# Side-chain swaps in a minibinder against 8-oxo-dGTP diphosphatase

Target, 8-oxo-dGTP diphosphatase from Planctomycetota: MESGNGPNHSNVKQIGVAIVRHGTKVLVGVRGEGVPLAGYAEFPGGKCEPGESPEECAIRECREESGLEVVPLRSLLTESHDYPHGMVELHFWLCEPLHPDQIQPRQQNFFWIEMSDLSRWRFPEGNLRVVEILTRLNEDETN

Starting minibinder, 74 residues: MTEAMKLVSALSYRVGMAMADAHILPSALSGDPELAARVDEIYEELRAKLEALYDIFDELEEEDEARQRRRQQQ

Folding the sequences together gives this model.
């Protein structure tokens, strides 16, 4: 993901993250080289551009990184994290594929996993709460 | 980021991609649970290697930070 300063509230970087769901599955990818935790699982996402809402950012980043067009449904979680180089605010948006009949097992470096299998994958610490939310959503809907 | 850290990061990424392939491979092994279980063992071994690579990356990062602190004390 190219680095850039989004809208700045005292150096708080705004990050949009797409939690893309299709049935019991969610779209995850592998964190790229040259960043912390390369090789771990991640969701599509990145820094908001100037004037871009976190919802718009999540949709754009998902398209850019996976090629998948999505429809936003609702915000799942917003969290702030304090890092040595500044504060980051993560916005996790629940989405679904715009064209679910056209999805592929792999979307560039992203792939679909069962939400019941999320615990088999290692996620960065900043993602742990949204992974817990997804686990609970899956349990509620399968009961 | 030092050259060594960059190389470890690249290796970590490639291991992560192998894990992704090992995750989706069982769908192509339909009807063979023994073979699927063997692939799952490979997935877990790759996961352990990724954790080990993270330990190496952390050690390199700590060494680089300690070197920078010593240079700043001159």

The target's site includes strand residues V30, G39, Y40 and F111, loop residues G32, E33, R106, W121 and R122, and helical S119 and R120. The binder meets it with two helices. All structures here, and all verdicts on whether binding rises, falls or holds, come from computation rather than measurement.

Each step swaps binder residues in the parent, the best design so far.

## Step 1: A20->R

What happens when helix 1 takes a long, positive side chain?

Prediction: Binding is about unchanged, and the parent stays. Like alanine, R20 rests against target F111. It adds a hydrogen bond to the backbone of target Q108, but binder D21 loses its salt bridge to target R106, so the effects may cancel.

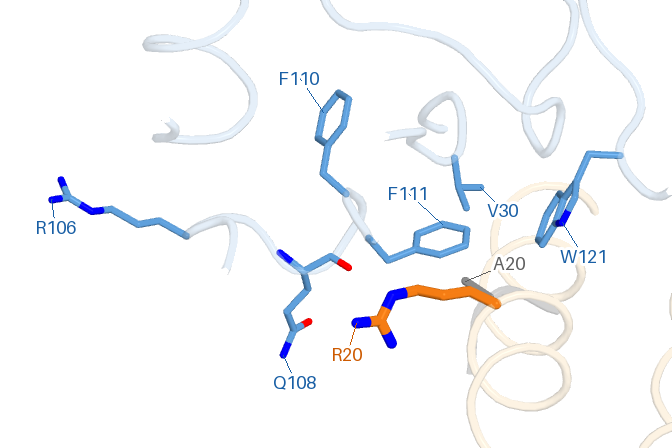
A20->R near target R106, Q108 and F111, with the old side chain gray, the new one orange and target residues blue. Only one of the repeated predictions is pictured each time, with dashes for its possible hydrogen bonds; the description keeps to bonds found in a majority of the models.

## Step 2: R47->Q

Does the charge at this helix 2 position matter?

Prediction: The calculation sees little difference, so the parent is kept. Glutamine retains arginine's contact with target R120 and hydrogen-bonds to its backbone, suggesting that positive charge is dispensable here.

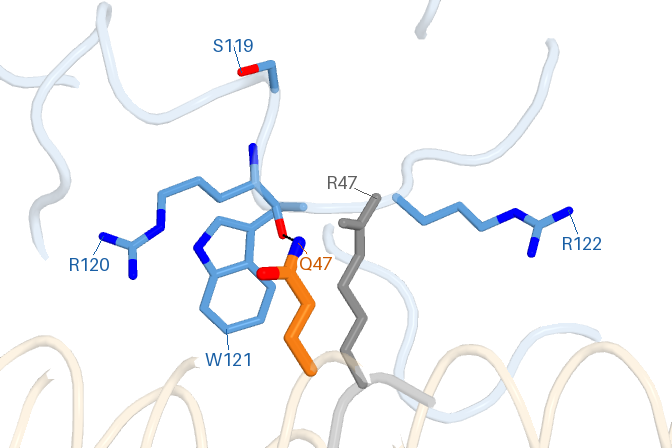
R47->Q beside target S119, R120 and W121.

## Step 3: Y13->E, A20->E, E44->Q

How does redistributing acids across both helices play out?

Prediction: The variant greatly underperforms in silico and is dropped. It has no reliably modelled placement. In the parent, Y13 covers target V30 through E33, A20 touches target F111, and E44 pairs with target R120. Acids near E33 or an aromatic ring could be costly, but no swap is isolated.

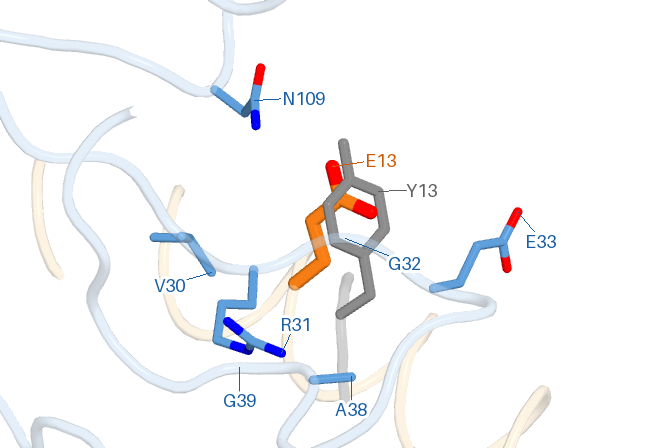
Y13->E with target V30, R31, G32 and E33.

## Step 4: Y54->F

What follows from removing this helix 2 hydroxyl?

Prediction: Computed binding is far stronger, and the variant becomes the parent. Tyrosine lies against target Y40, whereas phenylalanine also reaches G39 and R122. A wholly nonpolar ring probably settles better here, with no hydroxyl to strip of water.

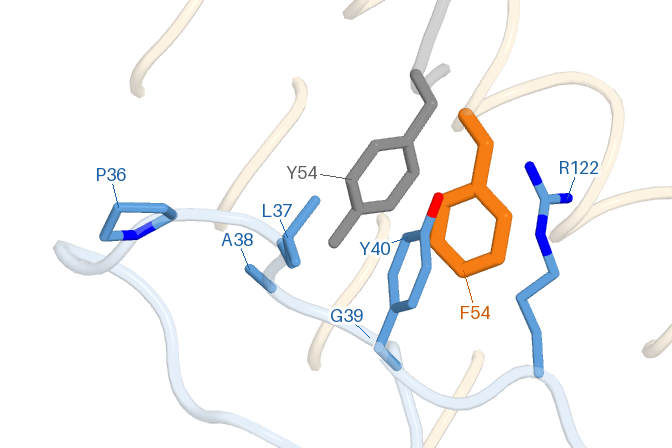
Y54->F among target G39, Y40 and R122.

## Step 5: A20->R

How does this swap fare with F54 present?

Prediction: The calculation disfavors it, and A20 stays. Arginine again touches target F111 and bonds to the Q108 backbone at the expense of binder D21's salt bridge. This time binder H23 also loses target I113, and binder Y43 its hydrogen bond to target W121, which may tip the balance.

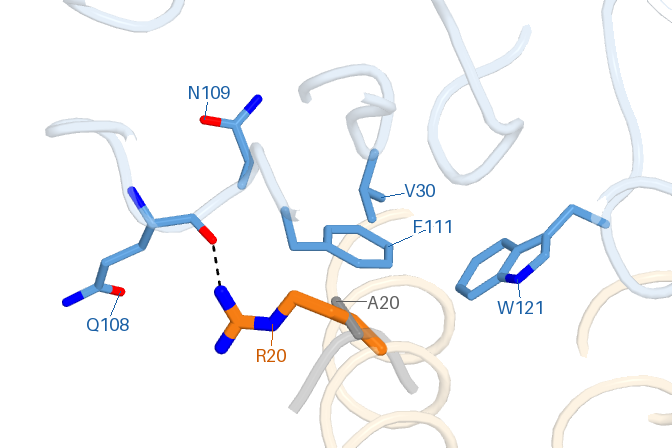
A20->R with target V30, Q108 and F111.

## Step 6: Y13->A, E41->R, Y43->F

What comes of replacing two tyrosines and reversing a helix 2 charge?

Prediction: Modelled binding is much weaker, so the parent stands. A13 keeps target G32 and E33 but gives up V30 and R31. F43 loses tyrosine's hold on target R120 and W121, while position 41 has no lasting contact either way. The three effects cannot be separated here.

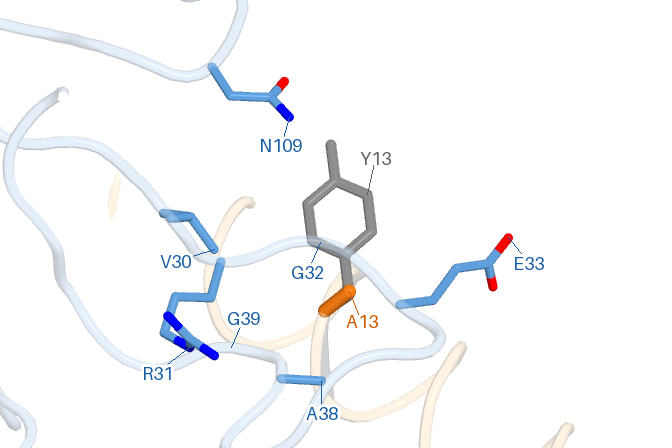
Y13->A beside target V30, R31, G32 and E33.

## Step 7: Y43->F

What does this helix 2 swap do alone?

Prediction: It falls far behind the parent in silico and is discarded. Y43 lies against target R120 and W121, hydrogen-bonding to the former's backbone and to the latter. F43 keeps none of this, and binder D40's salt bridge to R120 goes too. In this parent the hydroxyl appears to anchor the region, and its removal could account for step 6.

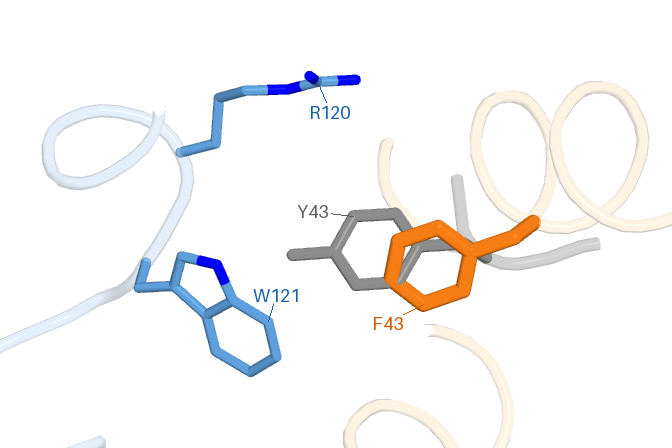
Y43->F next to target R120 and W121.

## Step 8: S12->L

How does a larger, nonpolar residue do here in helix 1?

Prediction: Binding is computed to weaken, and serine remains. S12 only grazes target A38 and G39. Leucine makes firmer contact with A38, but binder Y43 loses its bond to the target R120 backbone and its stacking against W121. The added bulk may shift the binder.

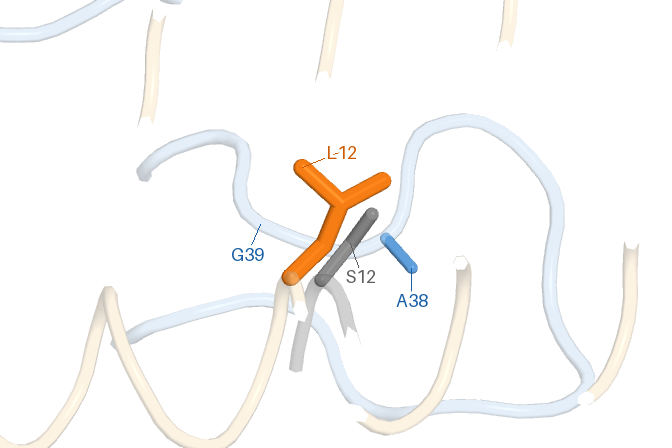
S12->L facing target A38 and G39.

## Step 9: Y13->Q

What if a polar amide replaces this helix 1 ring?

Prediction: The variant underperforms in silico and is set aside. Glutamine touches target G32 and E33 but misses V30 and R31, which tyrosine reaches. That lost coverage plausibly matters in this parent.

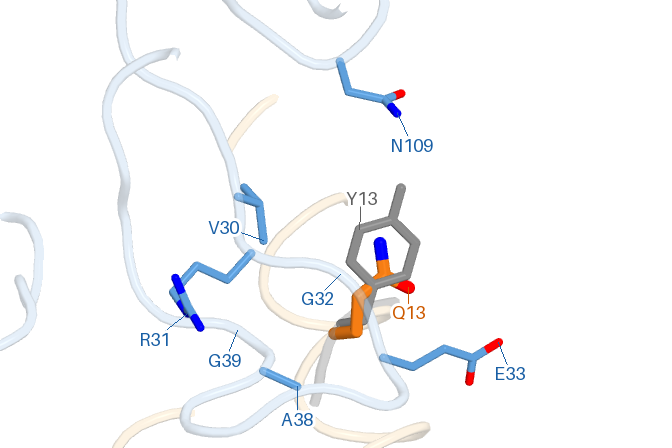
Y13->Q with target V30, R31, G32 and E33.

## Step 10: L11->M, Y13->A, Y43->F

How do the two tyrosine swaps behave alongside a methionine in helix 1?

Prediction: The calculation strongly disfavors the set, leaving the parent in place. Neither residue at position 11 engages the target steadily. A13 again covers less surface, and F43 releases target R120 and W121. Step 7 suggests that Y43->F is enough to explain the drop.

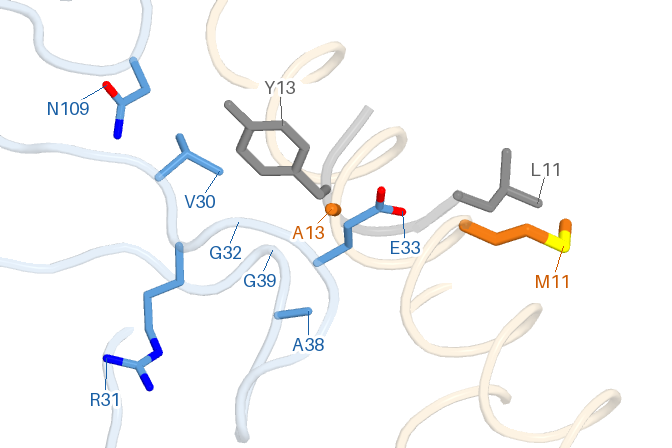
Y13->A and L11->M, with target V30, R31, G32 and E33.

## Step 11: P26->K

What does lysine do in place of a helix 1 proline?

Prediction: It outperforms the parent in silico and is carried forward. Proline has no persistent target contact, while lysine forms a salt bridge with target D117, despite lying near positive R120. Binder H23 also hydrogen-bonds to D117, and binder M19 reaches R120. These gains seem to outweigh some contacts lost by binder Y13 and Y43.

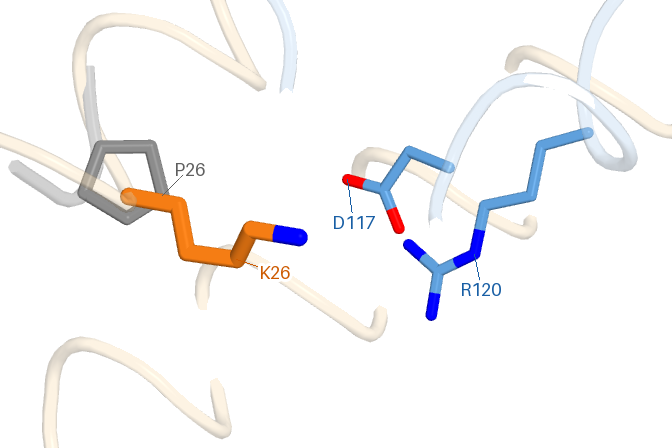
P26->K near target D117 and R120.

## Step 12: Y13->A, M17->N, Y43->F

How do the tyrosine swaps fare with K26 present and asparagine in helix 1?

Prediction: The calculation favors the trio, which becomes the parent. A13 touches target G32 and E33, and N17 keeps methionine's contact with target V30. F43 cannot hydrogen-bond as tyrosine does, yet this time it nestles against target R120 and W121. Binder H23 trades target D117 for F111 and W121, and binder R47 bonds to the target S119 backbone. No single swap earns the credit, and the contrast with steps 6 and 10 points to context.

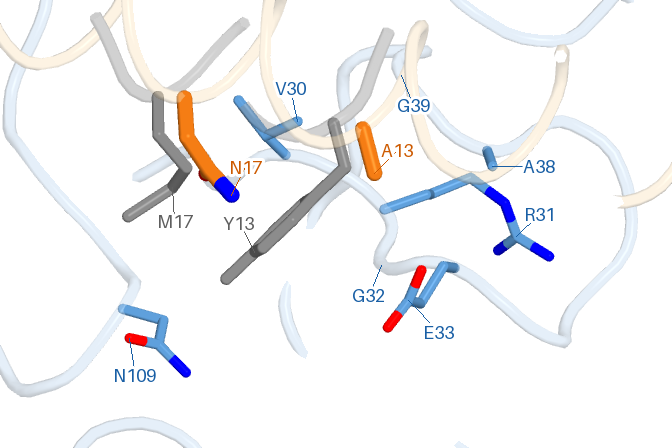
Y13->A and M17->N, with target V30, G32 and E33.

## Step 13: A13->H, M19->F, E51->Q

What results from adding two rings to helix 1 and neutralizing a helix 2 acid?

Prediction: Expected binding is far weaker, and the parent is retained. The model cannot place the variant with confidence. The swaps alter A13's contact with target G32 and E33, M19's with target W121, and E51's salt bridge to target R122. Which matters most is unresolved.

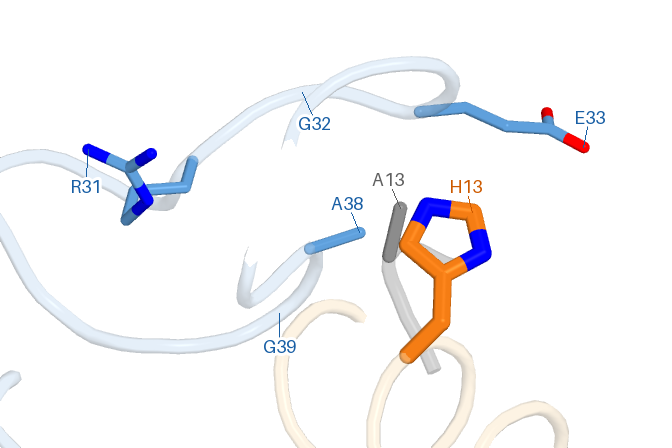
A13->H beside target R31, G32 and E33.

## Step 14: G16->Y

What happens when a helix 1 glycine becomes aromatic?

Prediction: The swap is heavily disfavored by the calculation, so glycine stays. G16 just brushes target V30 and G39, while tyrosine presses against both, plus Y40, A41 and W121. Meanwhile binder A13, N17 and H23 lose target G32, V30 and F111, respectively. The ring probably wedges the helix away, so extra contacts need not mean a better fit.

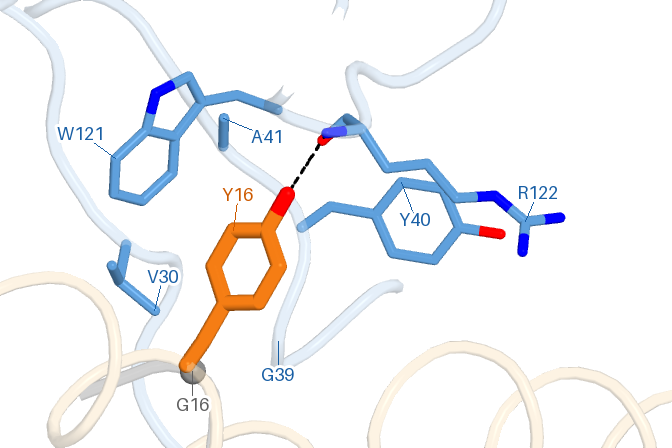
G16->Y among target V30, G39, Y40, A41 and W121.

## Step 15: A10->K, A20->D, R47->E

How do three charge changes across the helices combine?

Prediction: They underperform badly in silico and are not kept. No dependable binding arrangement emerges. In the parent, A10 touches target E33, A20 touches target F111, and R47 bonds to the target backbone at S119 and R120. As in step 3, an acid at position 20 is a suspect, though never tested alone.

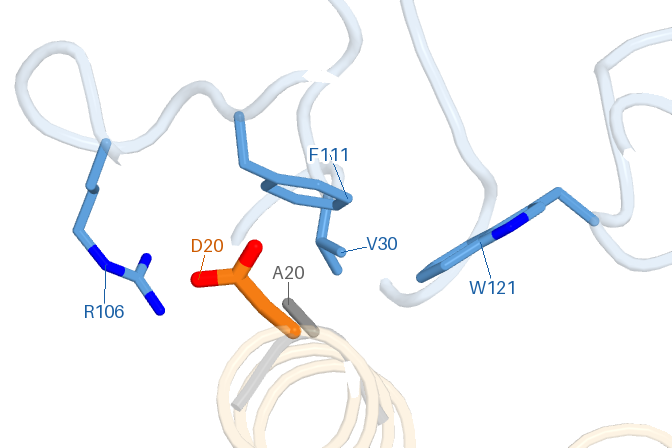
A20->D overlaid on the parent's pose, with target V30, R106, F111 and W121.

## Step 16: F54->H

How does a smaller, polar ring compare in helix 2?

Prediction: Modelled binding weakens, and F54 remains. Histidine keeps target Y40 and hydrogen-bonds to the A38 backbone, but loses phenylalanine's contacts with G39 and R122. Together with step 4, this suggests that the spot prefers a nonpolar ring.

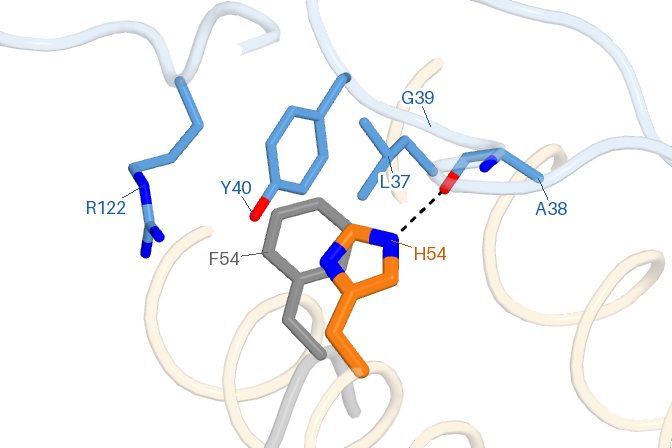
F54->H with target A38, G39, Y40 and R122.

## Step 17: A20->V

What does a branched, nonpolar residue do here in helix 1?

Prediction: The variant roughly ties in silico, so the parent stays. Valine adds target V30 and W121 to alanine's F111 contact. However, binder N17 loses V30 and binder I24 loses target R106 and F111, apparently an even trade.

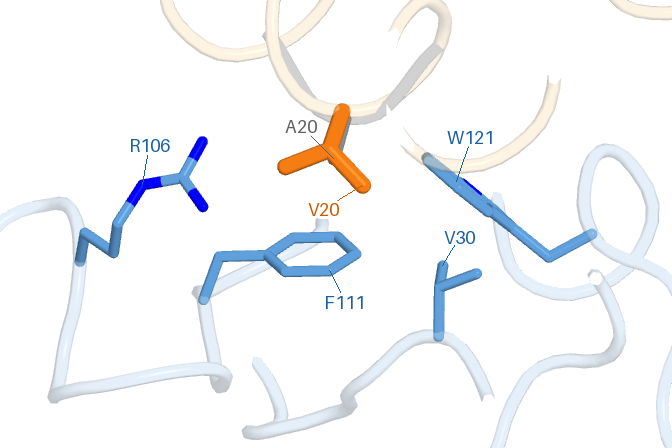
A20->V among target V30, F111 and W121.

## What this target wants

The best design comes from step 12 and carries Y13->A, M17->N, P26->K, Y43->F and Y54->F. It far outperforms the start in silico, with a confidently modelled interface.

Final sequence: MTEAMKLVSALSARVGNAMADAHILKSALSGDPELAARVDEIFEELRAKLEALFDIFDELEEEDEARQRRRQQQ

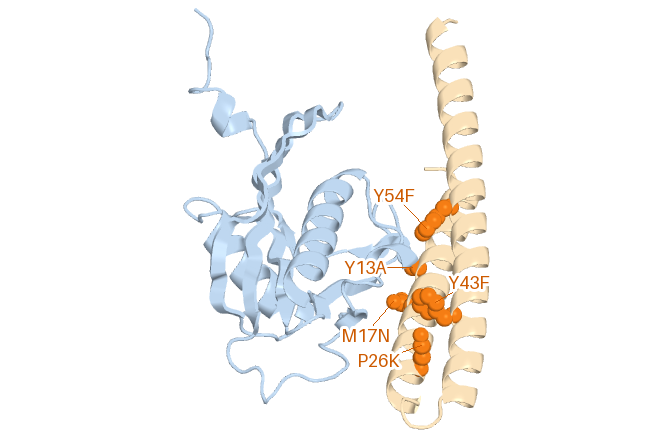
The final complex, target pale blue and binder pale orange, with side chains that differ from the start as orange spheres.

On helix 2, the predictions favor phenylalanine at position 54, against target G39, Y40 and R122, and a ring at 43 that stays seated on target R120 and W121. Binder D40, E44 and E51 supply acids for target R120 and R122, though none is tested alone. Position 47 accepts arginine or, in the starting design, glutamine.

On helix 1, they favor small residues at 12 and 16, alanine or valine at 20, and lysine over proline at 26, although its salt bridge is absent from the final model. Binder M19, H23 and I24 cover the target's F111 and W121 patch, while binder D21 pairs with target R106.

The calculations argue against bulk at 12 or 16, polar rings at 54, arginine at 20 and, less certainly, acids there. They also discourage replacing Y13 or Y43 in isolation: losing these tyrosines is favored only together, alongside N17 and K26.